# Side-chain replacements in an antibody Fv directed at a SufE family protein

The target is a SufE family protein from Salinimonas, or possibly one domain of it.

Target sequence: MLAGKTLSAPDSTNAIAHNEVAGCQSLVYLWASEASHKTACFQGWSDAKIIRGVLAVLLEKANALTYEQVLTFDFALYLDQIGLSRHLSQSRADGITQVISRLKTLAFTLQ

Starting Fv: VH: QVQLQESGPGLVKPSETLSLTCTVSGFSFGFDFLHWVRQAPGKGLEWLGVIIFFGRILYNTPFTSRLTISVDTSKNQFSLKLSSVTAADTAVYYCARLEDDPDLHWGQGTLVTVSS VL: EIVLTQSPDFQSVTPKEKVTITCRASQSYIPLLHWYQQKPDQSPKLLIKHASTLLSGIPSRFSGSGSGTDFTLTINSLEAEDAATYYCQQEHNNLETFGQGTKLEIK

The two are predicted to dock like this:
């Protein structure tokens, strides 16, 4: 399921500073499209291949949730339960924490 | 510190299978985003394939029918098998982590000659 | 799929002169292009990441520029030890592509 999807790099309209996730050692973009009153299509990309892979997993879950569910869901526990977190260094895990925080901020803003 | 070391036979007969192993040490996470790259004598670098999250393997298109990449995490080994080799497969073979610095690492390479 | 075309394939150069190597990508909007140096019997060595960021320990005479599809590696005041083959490299959709290489030799 996850193995069949890869994230596409943002085009020039989405590769902007507003969409950058602060506090990451790598370049990370996170944005939304097709927003409705309850859901959006969250999209992201990173120049770090490891972070891009984790983003694909996070976004697959987030895109199956309403904004309210995104705001309350424990993404860090989810990554741990599927066994992904054991493959991350501490610095990569810290970066993913920033991505999760930004995802929730985005969902809050769109709600 | 990360170390990548290729090993395998230096000589392989035509039509047989070339088998290489990369022994990986010195980093705290698995074998995600390890690549095989080769270089024929006097020629450029040629990317062969990569393992990404969840053991998914992507191959360079010309090699999809002959190339198998695998991992044995219990032995810290990342492996390549290339079947039905010819003289055109003579090359230095590298394993590499092609991630952003500081996670970028190349092995020293191992020459494999395909000859009778 | 990205194809990287370098120019020139080969250049014979004089020390102290400025050298320019180009790399044209068939497609790209984000400058995830990297430049490697490879000397005989050695593994490739990364010089420039993300089109223009010089790695630590690389002499300041090396620089990179470009965006979109057109990228340039510049050696400002070439030195003898810079004789090597240079490759551009880019990733697209988890597939990697190397340019065909540019060999620099000293006159």
């Amino acid at each position: 399921m996850l193995a069949g999807k890869t994230l596409s790099a943002p085009d020039s309209t989405n590769a902007i500073a507003h969409n950058e996730v602060a506090g990451c050692q790598s370049l990370v973009y996170l944005w939304a499209s097709e927003a409705s009153h309850k859901t959006a299509c969250f999209q992201g990309w990173s120049d770090a291949k490891i972070i891009r892979g984790v983003l694909a997993v996070l976004l697959e879950k987030a895109n199956a949730l309403t904004y309210e569910q995104v705001l309350t869901f424990d993404f860090a526990l989810y990554l741990d339960q599927i066994g992904l977190s054991r493959h991350l260094s501490q610095s990569r895990a810290d970066g993913i924490t920033q991505v999760i925080s930004r995802l929730k901020t985005l969902a809050f803003t769109l709600q | 510190q990360v170390q990548l070391q290729e090993s395998g036979p230096g000589l392989v007969k035509p039509s047989e299978t070339l088998s290489l192993t990369c022994t990986v040490s010195g980093f705290s996470f698995g074998f995600d985003f390890l690549h095989w790259v080769r270089q024929a004598p006097g020629k450029g670098l040629e990317w062969l394939g990569v393992i990404i999250f969840f053991g998914r393997i992507l191959y360079n298109t010309p090699f999809t029918s002959r190339l198998t990449i695998s991992v044995d995490t219990s032995k810290n080994q990342f492996s390549l098998k290339l079947s039905s080799v010819t003289a055109a497969d003579t090359a230095v073979y590298y394993c590499a982590r092609l991630e952003d610095d500081p996670d970028l690492h190349w092995g020293q390479g191992t020459l494999v000659t395909v000859s009778s | 799929e990205i194809v990287l075309t370098q120019s020139p394939d080969f250049q014979s150069v004089t020390p102290k002169e400025k050298v320019t190597i180009t790399c044209r990508a068939s497609q790209s909007y984000i400058p995830l292009l990297h430049w490697y140096q490879q000397k005989p019997d050695q593994s490739p060595k990364l010089l420039i990441k993300h089109a223009s960021t010089l790695l630590s320990g690389i002499p300041s005479r090396f620089s990179g520029s470009g965006s979109g599809t057109d990228f340039t590696l510049t050696i400002n005041s070439l030195e003898a030890e810079d004789a090597a083959t240079y490759y551009c490299q880019q990733e697209h959709n988890n597939l990697e592509t190397f340019g065909q290489g540019t060999k620099l030799e000293i006159k």

The site comprises the target's N-terminal loop, the strand residue Trp45, a loop and helix spanning Asp47 to Val54, and a patch around Leu84 and His87. Numbering is sequential along each chain, and residues without a heavy-chain or light-chain label belong to the target. All structures and binding outcomes here are computed, not measured. Each candidate is compared with the incumbent, the best design so far.

## Aspartate in place of light-chain Glu91

In CDR-L3, the glutamate rests against Lys49 and forms a salt bridge with Arg52. Predicted affinity increases, and the replacement is carried forward. Aspartate pairs with both basic residues, suggesting that the shorter side chain positions its charge better. Heavy-chain Asp32 also gains contacts with Arg86 and His87, although some contacts elsewhere lapse.

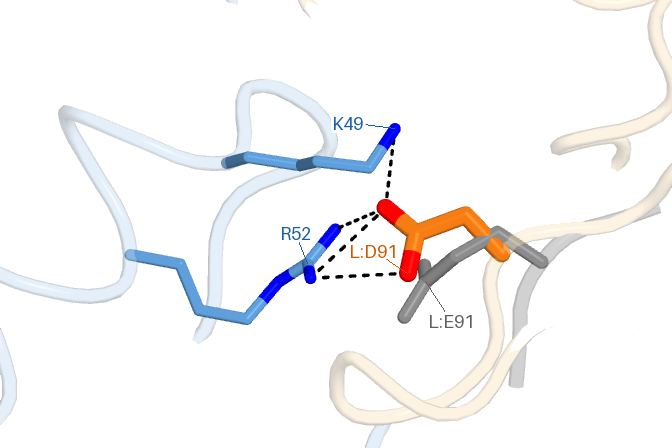
Aspartate (orange) in place of light-chain Glu91 (gray), with target Lys49 and Arg52 (blue). The close-ups each come from a single predicted structure, whose polar contacts are dashed; a bond that most other predictions lack is treated as absent in the text.

## Glutamate and aspartate in place of light-chain Asn93 and Asn94

Of these CDR-L3 asparagines, the first only grazes the target and the second lies against Thr6. The candidate is predicted to bind better and becomes the incumbent. Glutamate hydrogen-bonds to Ser8, while aspartate hydrogen-bonds to Thr6 and forms a salt bridge with Arg52. Charge complementarity probably helps, but neither replacement is tested alone.

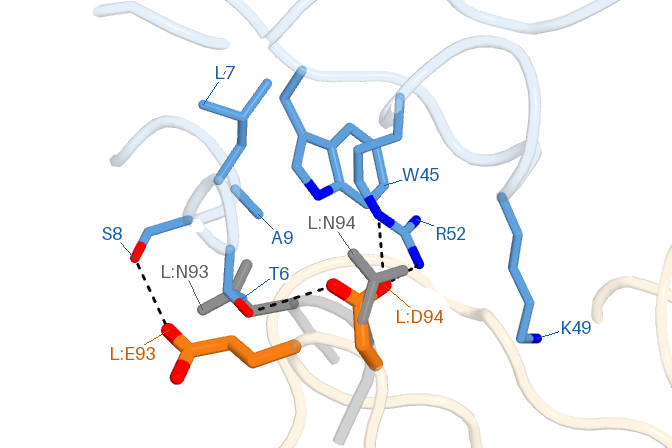
Light-chain Glu93 and Asp94 replacing asparagines, near Thr6, Ser8 and Arg52.

## Tyrosine in place of heavy-chain Phe33; glutamate in place of light-chain Asp91

The CDR-H1 phenylalanine contacts Lys49 and Ile50, and the aspartate pairs with Lys49 and Arg52. Predicted affinity is about the same, so the incumbent stays. Tyrosine touches Lys49 and Gly53, and glutamate keeps both salt bridges, so acid length may matter less in this setting.

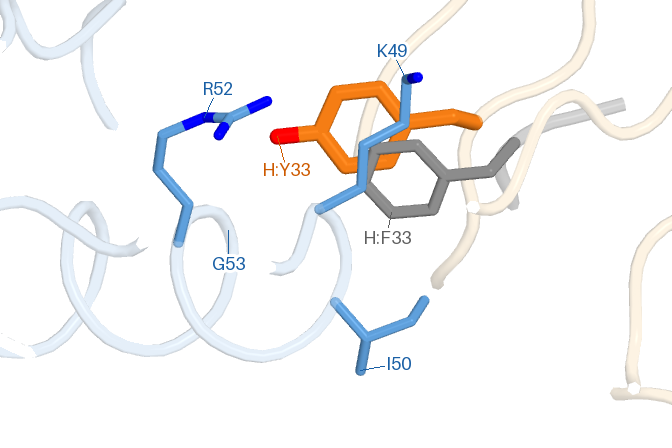
Tyrosine in place of heavy-chain Phe33, near Lys49, Ile50 and Gly53.

## Phenylalanine in place of light-chain Asp94

The aspartate bonds to Thr6 and Arg52. Predicted affinity decreases sharply, and no reliable binding arrangement emerges. A bulky nonpolar ring can supply neither the hydrogen bond nor the salt bridge, which likely explains the loss.

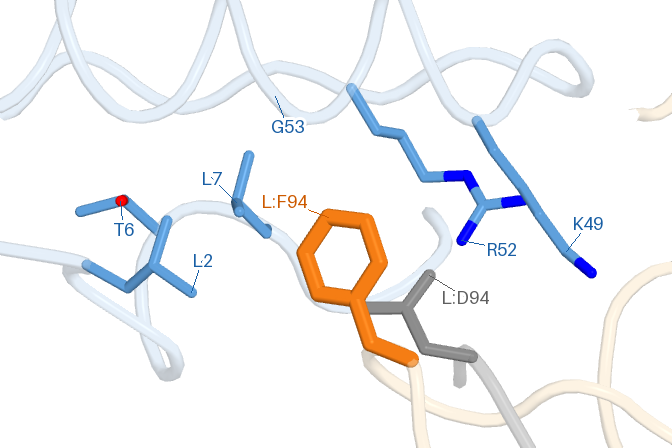
Phenylalanine in place of light-chain Asp94, near Thr6 and Arg52.

## Tyrosines in place of heavy-chain Phe53 and Arg56; aspartate in place of heavy-chain Glu99; methionine in place of light-chain Glu93

In CDR-H2, the phenylalanine contacts Gly53, Val54, Leu84 and His87, and the arginine hydrogen-bonds to Gly4 and Thr6. The CDR-H3 glutamate bonds to the Lys49 backbone, the light-chain one to Ser8. This candidate comes out behind in the prediction. Both tyrosines settle against Lys5, aspartate touches Ile50, and methionine makes little contact. The lost hydrogen bonds may contribute, as may reduced packing around Leu84.

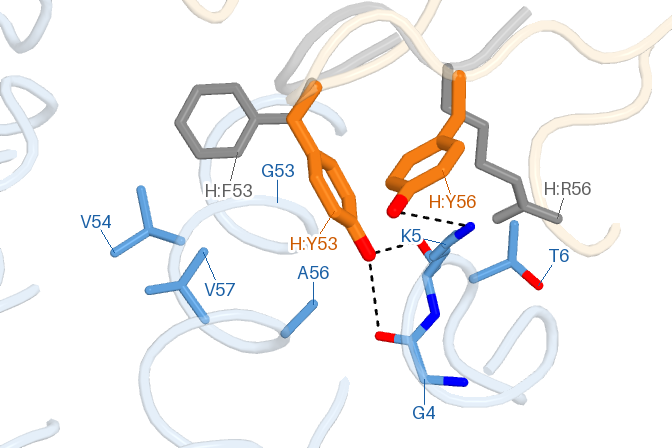
Tyrosines in place of heavy-chain Phe53 and Arg56, near target Lys5, Thr6 and Gly53.

## Glutamate in place of heavy-chain Phe33; phenylalanine in place of light-chain Ile30

The original ring contacts Lys49 and Ile50, and the CDR-L1 isoleucine meets Pro10 and Trp45. The prediction is essentially level, and neither replacement is kept. Glutamate touches Lys49 without forming a salt bridge, while the new ring reaches Ala9, Leu27, Tyr29 and Trp45. Their effects may be small or may cancel.

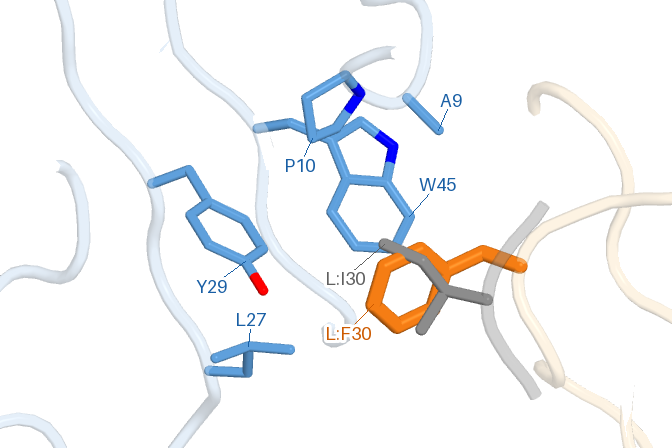
Phenylalanine in place of light-chain Ile30, near target Leu27, Tyr29 and Trp45.

## Glutamate in place of heavy-chain Gly30; tyrosines in place of heavy-chain Phe54 and Arg56; histidine in place of light-chain Asp94

The CDR-H1 glycine skims His87, and the CDR-H2 phenylalanine contacts Leu2 and Leu84. The arginine bonds to Gly4 and Thr6, the aspartate to Thr6 and Arg52. The candidate is predicted to bind far worse and cannot be placed with confidence. Losing the aspartate is a plausible cause, though the other replacements may contribute.

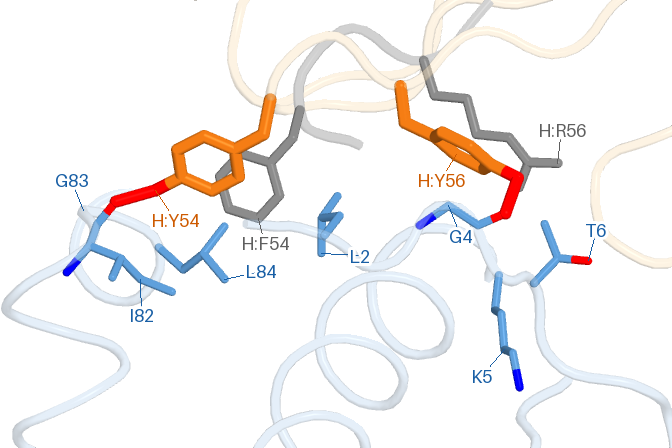
Tyrosines in place of heavy-chain Phe54 and Arg56, near target Leu2, Thr6 and Leu84.

## Phenylalanine and aspartate in place of light-chain Ile30 and Glu96

The isoleucine touches Pro10 and Trp45, and the CDR-L3 glutamate pairs with Lys49. Predicted affinity holds steady, leaving the incumbent in place. Aspartate preserves the salt bridge, so either acid seems adequate. The ring again spreads across Ala9, Leu27, Tyr29 and Trp45 without evident benefit.

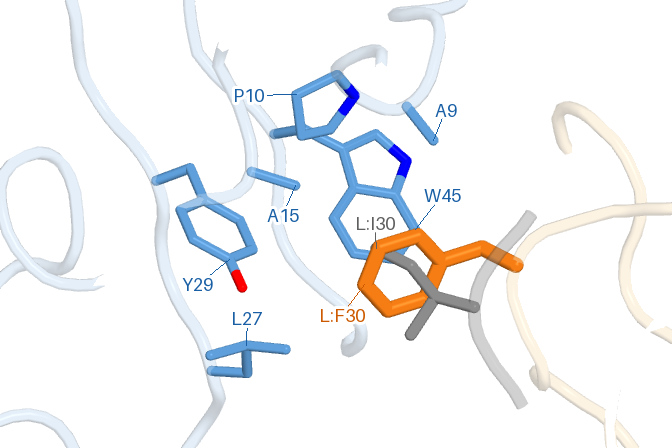
Phenylalanine in place of light-chain Ile30, near Ala9, Leu27 and Trp45.

## Leucine in place of heavy-chain Phe54; glycines in place of light-chain Ile30 and Asp94; aspartate in place of light-chain Glu96

The phenylalanine contacts Leu2 and Leu84, the isoleucine Pro10 and Trp45, and the two acids Thr6, Arg52 and Lys49. Predicted affinity decreases greatly, with no dependable pose from which to read contacts. The glycines remove packing and a salt bridge and may also loosen their loops.

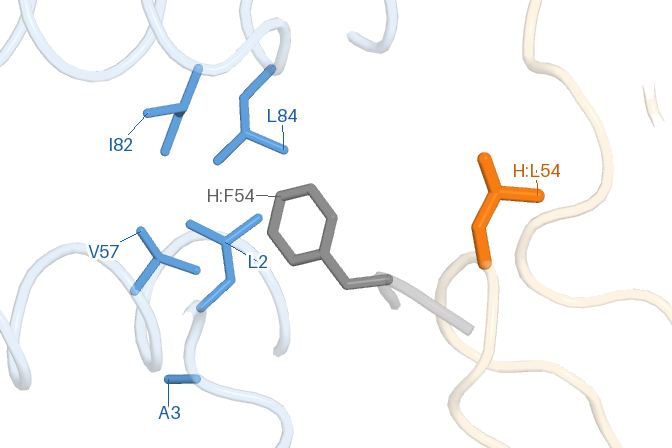
Leucine in place of heavy-chain Phe54, overlaid on the earlier design's pose near Leu2 and Leu84.

## Tyrosine and glutamine in place of heavy-chain Phe33 and Glu99; arginine and asparagine in place of light-chain Pro31 and Leu32

Both heavy-chain residues contact Lys49. In CDR-L1, the proline has no persistent contact, and the leucine lies against Trp45 and Asp47. The modelled interface improves, and all four replacements are carried forward.

Tyrosine hydrogen-bonds to the Lys49 backbone and asparagine to the Asp47 backbone, while arginine leans on Trp45 and glutamine scarcely engages. Heavy-chain Leu98 gains a backbone hydrogen bond to Lys49, and light-chain Asp91 trades its Arg52 salt bridge for a backbone hydrogen bond. Polar groups that satisfy the target's backbone while retaining packing may explain the gain, but no single replacement can be credited.

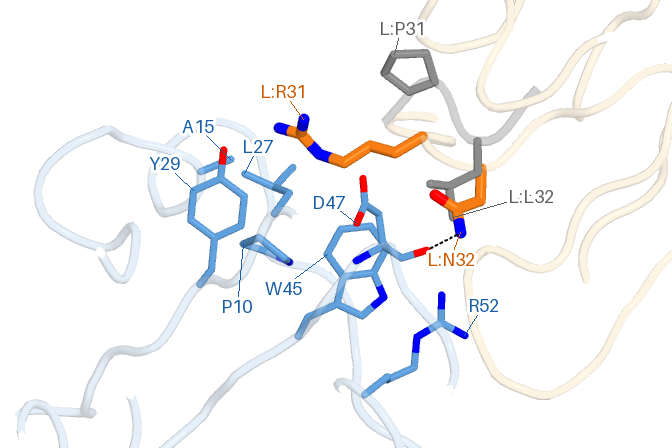
Light-chain Arg31 and Asn32 replacing proline and leucine, near Trp45 and Asp47.

## Glutamine and aspartate in place of heavy-chain Phe29 and Leu98; lysine and histidine in place of light-chain His50 and Asp94

The CDR-H1 phenylalanine grazes His87, and the CDR-H3 leucine makes its backbone bond to Lys49. The CDR-L2 histidine touches Asp47, and light-chain Asp94 holds Thr6 and Arg52. The candidate falls far behind in the prediction. Glutamine finds no lasting partner, while the new aspartate and lysine pair with Lys49 and Asp47. These salt bridges apparently cannot offset losing the Arg52 bridge and the CDR-H3 hydrogen bonds to Lys49.

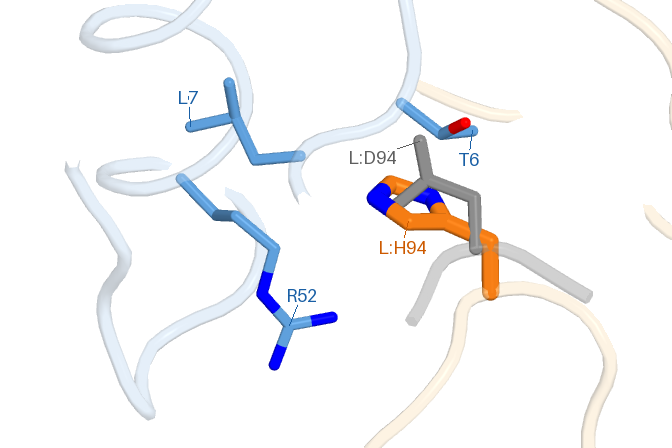
Histidine in place of light-chain Asp94, near Thr6, Leu7 and Arg52.

## Threonines in place of heavy-chain Arg56 and Leu98; tyrosine in place of heavy-chain Leu58; arginine in place of light-chain Tyr29

Heavy-chain Arg56 engages Gly4 through Thr6, and heavy-chain Leu98 bonds to Lys49; the other two make little or no contact. The modelled interface deteriorates markedly. The new CDR-H2 tyrosine picks up Lys5 and Thr6, but the threonines and arginine hardly reach the target. Heavy-chain Asp100 also loses Ala48 and Lys49, suggesting a disturbed CDR-H3.

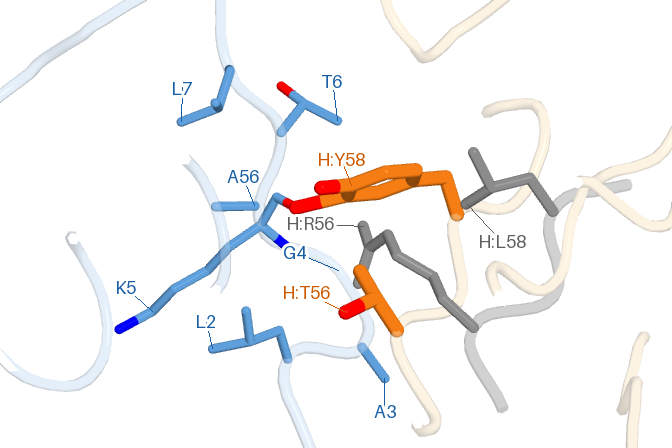
Heavy-chain Thr56 and Tyr58 replacing arginine and leucine, near Gly4, Lys5 and Thr6.

## Glutamate in place of heavy-chain Leu98; tryptophan in place of light-chain Arg31

The leucine bonds to Lys49, and the arginine rests on Trp45. Predicted affinity decreases steeply. Glutamate forms a salt bridge with Lys49, and tryptophan covers Pro10, Ala15 and Trp45. However, heavy-chain Asp101 takes over from heavy-chain Asp100 at Ala48 and Lys49, hinting at a costly shift of the loop.

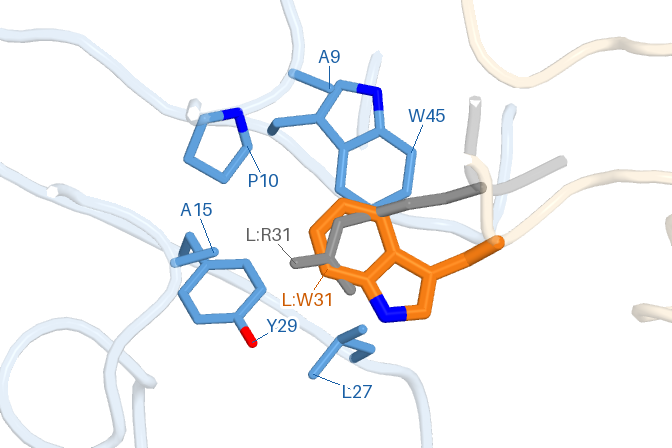
Tryptophan in place of light-chain Arg31, near Pro10, Ala15 and Trp45.

## Tyrosine and arginine in place of light-chain Arg31 and Asp94

The outgoing arginine touches Trp45, and the aspartate bonds to Thr6 and Arg52. This candidate is predicted to bind much worse. Tyrosine adds packing and a hydrogen bond to the Pro10 backbone, but the incoming arginine merely brushes Thr6. Reversing the charge beside Arg52 is the likelier liability.

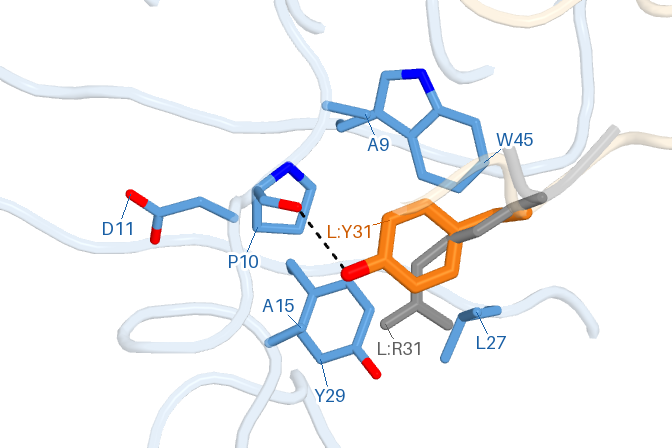
Tyrosine in place of light-chain Arg31, near Ala9, Pro10 and Trp45.

## Threonine in place of heavy-chain Leu98; glycine in place of light-chain Glu93

The leucine bonds to Lys49, and the glutamate now bonds to the Ala9 backbone. The pair comes out far behind in the prediction. Both bonds disappear, and heavy-chain Asp100 again leaves Ala48. Although leucine bonds through its backbone, its side chain may help shape CDR-H3.

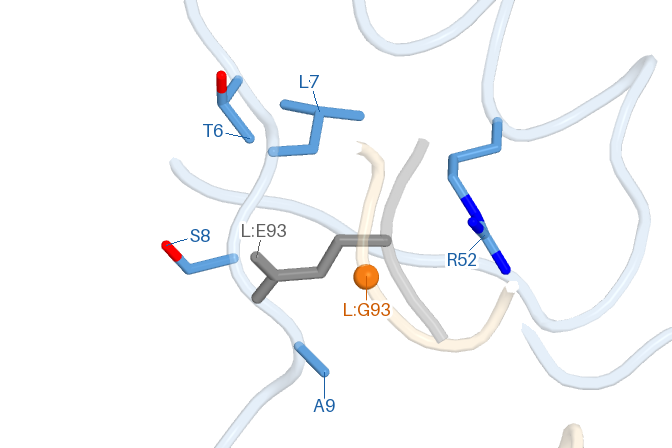
Glycine in place of light-chain Glu93, near Ser8, Ala9 and Arg52.

## Phenylalanine in place of light-chain Ile30

In this incumbent, the isoleucine has no stable target contact. Predicted affinity decreases. The ring reaches Ala9, Pro10, Ala15 and Trp45, so the contacts do not explain the decline. As in the earlier candidates carrying this ring, broader contact brings no predicted gain.

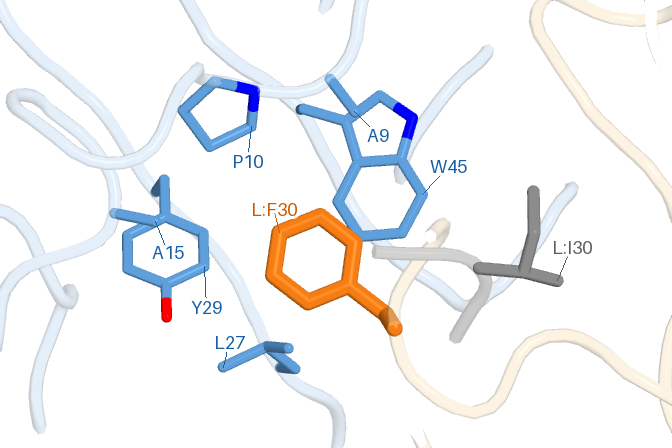
Phenylalanine in place of light-chain Ile30, near Pro10 and Trp45, with the old binder overlaid on the new pose.

## Glutamine in place of heavy-chain Phe31; isoleucine in place of light-chain Asp94

The CDR-H1 ring sits against Ile50, Gly53, Val54 and His87, and the aspartate bonds to Thr6 and Arg52. The modelled interface deteriorates severely. Glutamine contacts Leu84 and His87 but leaves the helix, while isoleucine only touches Thr6. Lost hydrophobic packing and the missing salt bridge may both count.

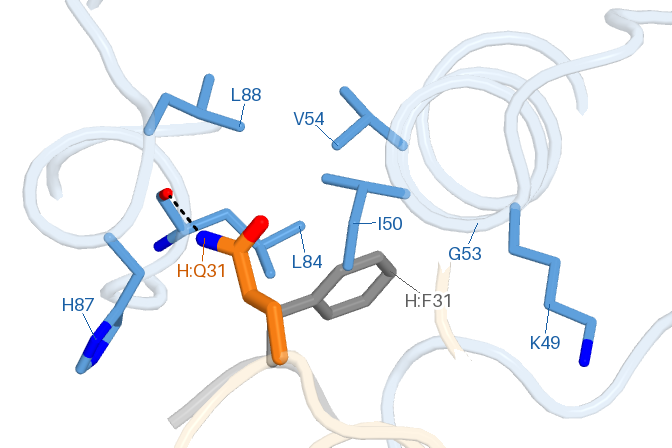
Glutamine in place of heavy-chain Phe31, near Ile50, Leu84 and His87.

## Alanine and glutamate in place of heavy-chain Phe31 and Asp100; tyrosine and glycine in place of light-chain Arg31 and His50

The phenylalanine covers the patch around Ile50, and the aspartate hydrogen-bonds to the Lys49 and Ile50 backbone. The arginine touches Trp45, the histidine Asp47. Predicted affinity decreases substantially. Alanine and glycine make little or no contact, and glutamate retains only Ala48. These losses presumably outweigh the tyrosine's added contacts around Pro10.

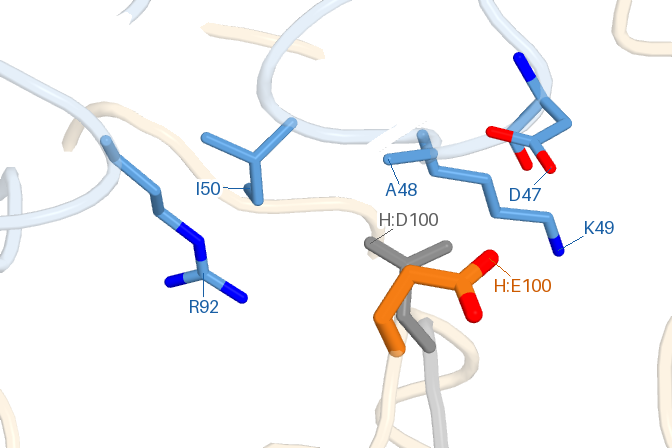
Glutamate in place of heavy-chain Asp100, near Ala48, Lys49 and Ile50.

## The final design and what the predictions favor

The best design carries heavy-chain Tyr33 and Gln99 with light-chain Arg31, Asn32, Asp91, Glu93 and Asp94. It is predicted to bind far better than the starting Fv, through a confidently modelled interface.

Final Fv: VH: QVQLQESGPGLVKPSETLSLTCTVSGFSFGFDYLHWVRQAPGKGLEWLGVIIFFGRILYNTPFTSRLTISVDTSKNQFSLKLSSVTAADTAVYYCARLQDDPDLHWGQGTLVTVSS VL: EIVLTQSPDFQSVTPKEKVTITCRASQSYIRNLHWYQQKPDQSPKLLIKHASTLLSGIPSRFSGSGSGTDFTLTINSLEAEDAATYYCQQDHEDLETFGQGTKLEIK

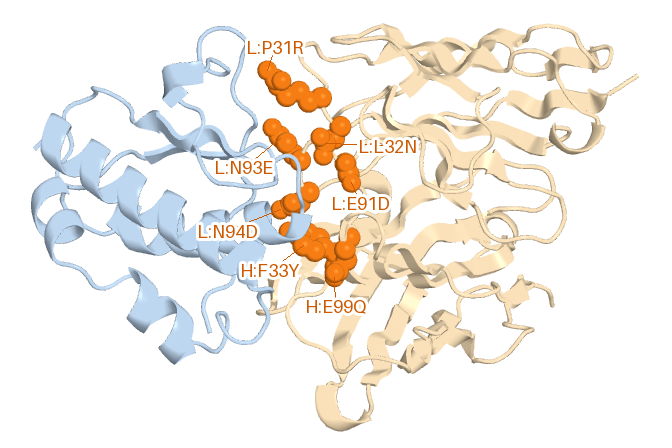
The final complex, with the target pale blue, the binder pale orange and the replaced side chains as orange spheres.

The predictions favor an acidic CDR-L3 facing Lys49 and Arg52: light-chain Asp91 and Asp94, with either acid at light-chain position 96. They also favor hydrogen bonds to the target's backbone, supplied by heavy-chain Tyr33, Arg56 and Asp100 and by light-chain Asn32 and Glu93. Aromatic heavy-chain Phe31 and Phe54 cover the nonpolar surface around target Ile50 and Leu84. Light-chain His92, never varied, engages Trp45 and Arg52.

The clearest change to avoid is removal of light-chain Asp94, which always accompanies a large predicted loss. The same holds for heavy-chain Leu98 and Phe31, although these are replaced only in combination. Extra aromatic bulk at light-chain positions 30 and 31 adds contacts, but no candidate carrying it comes out ahead in the prediction.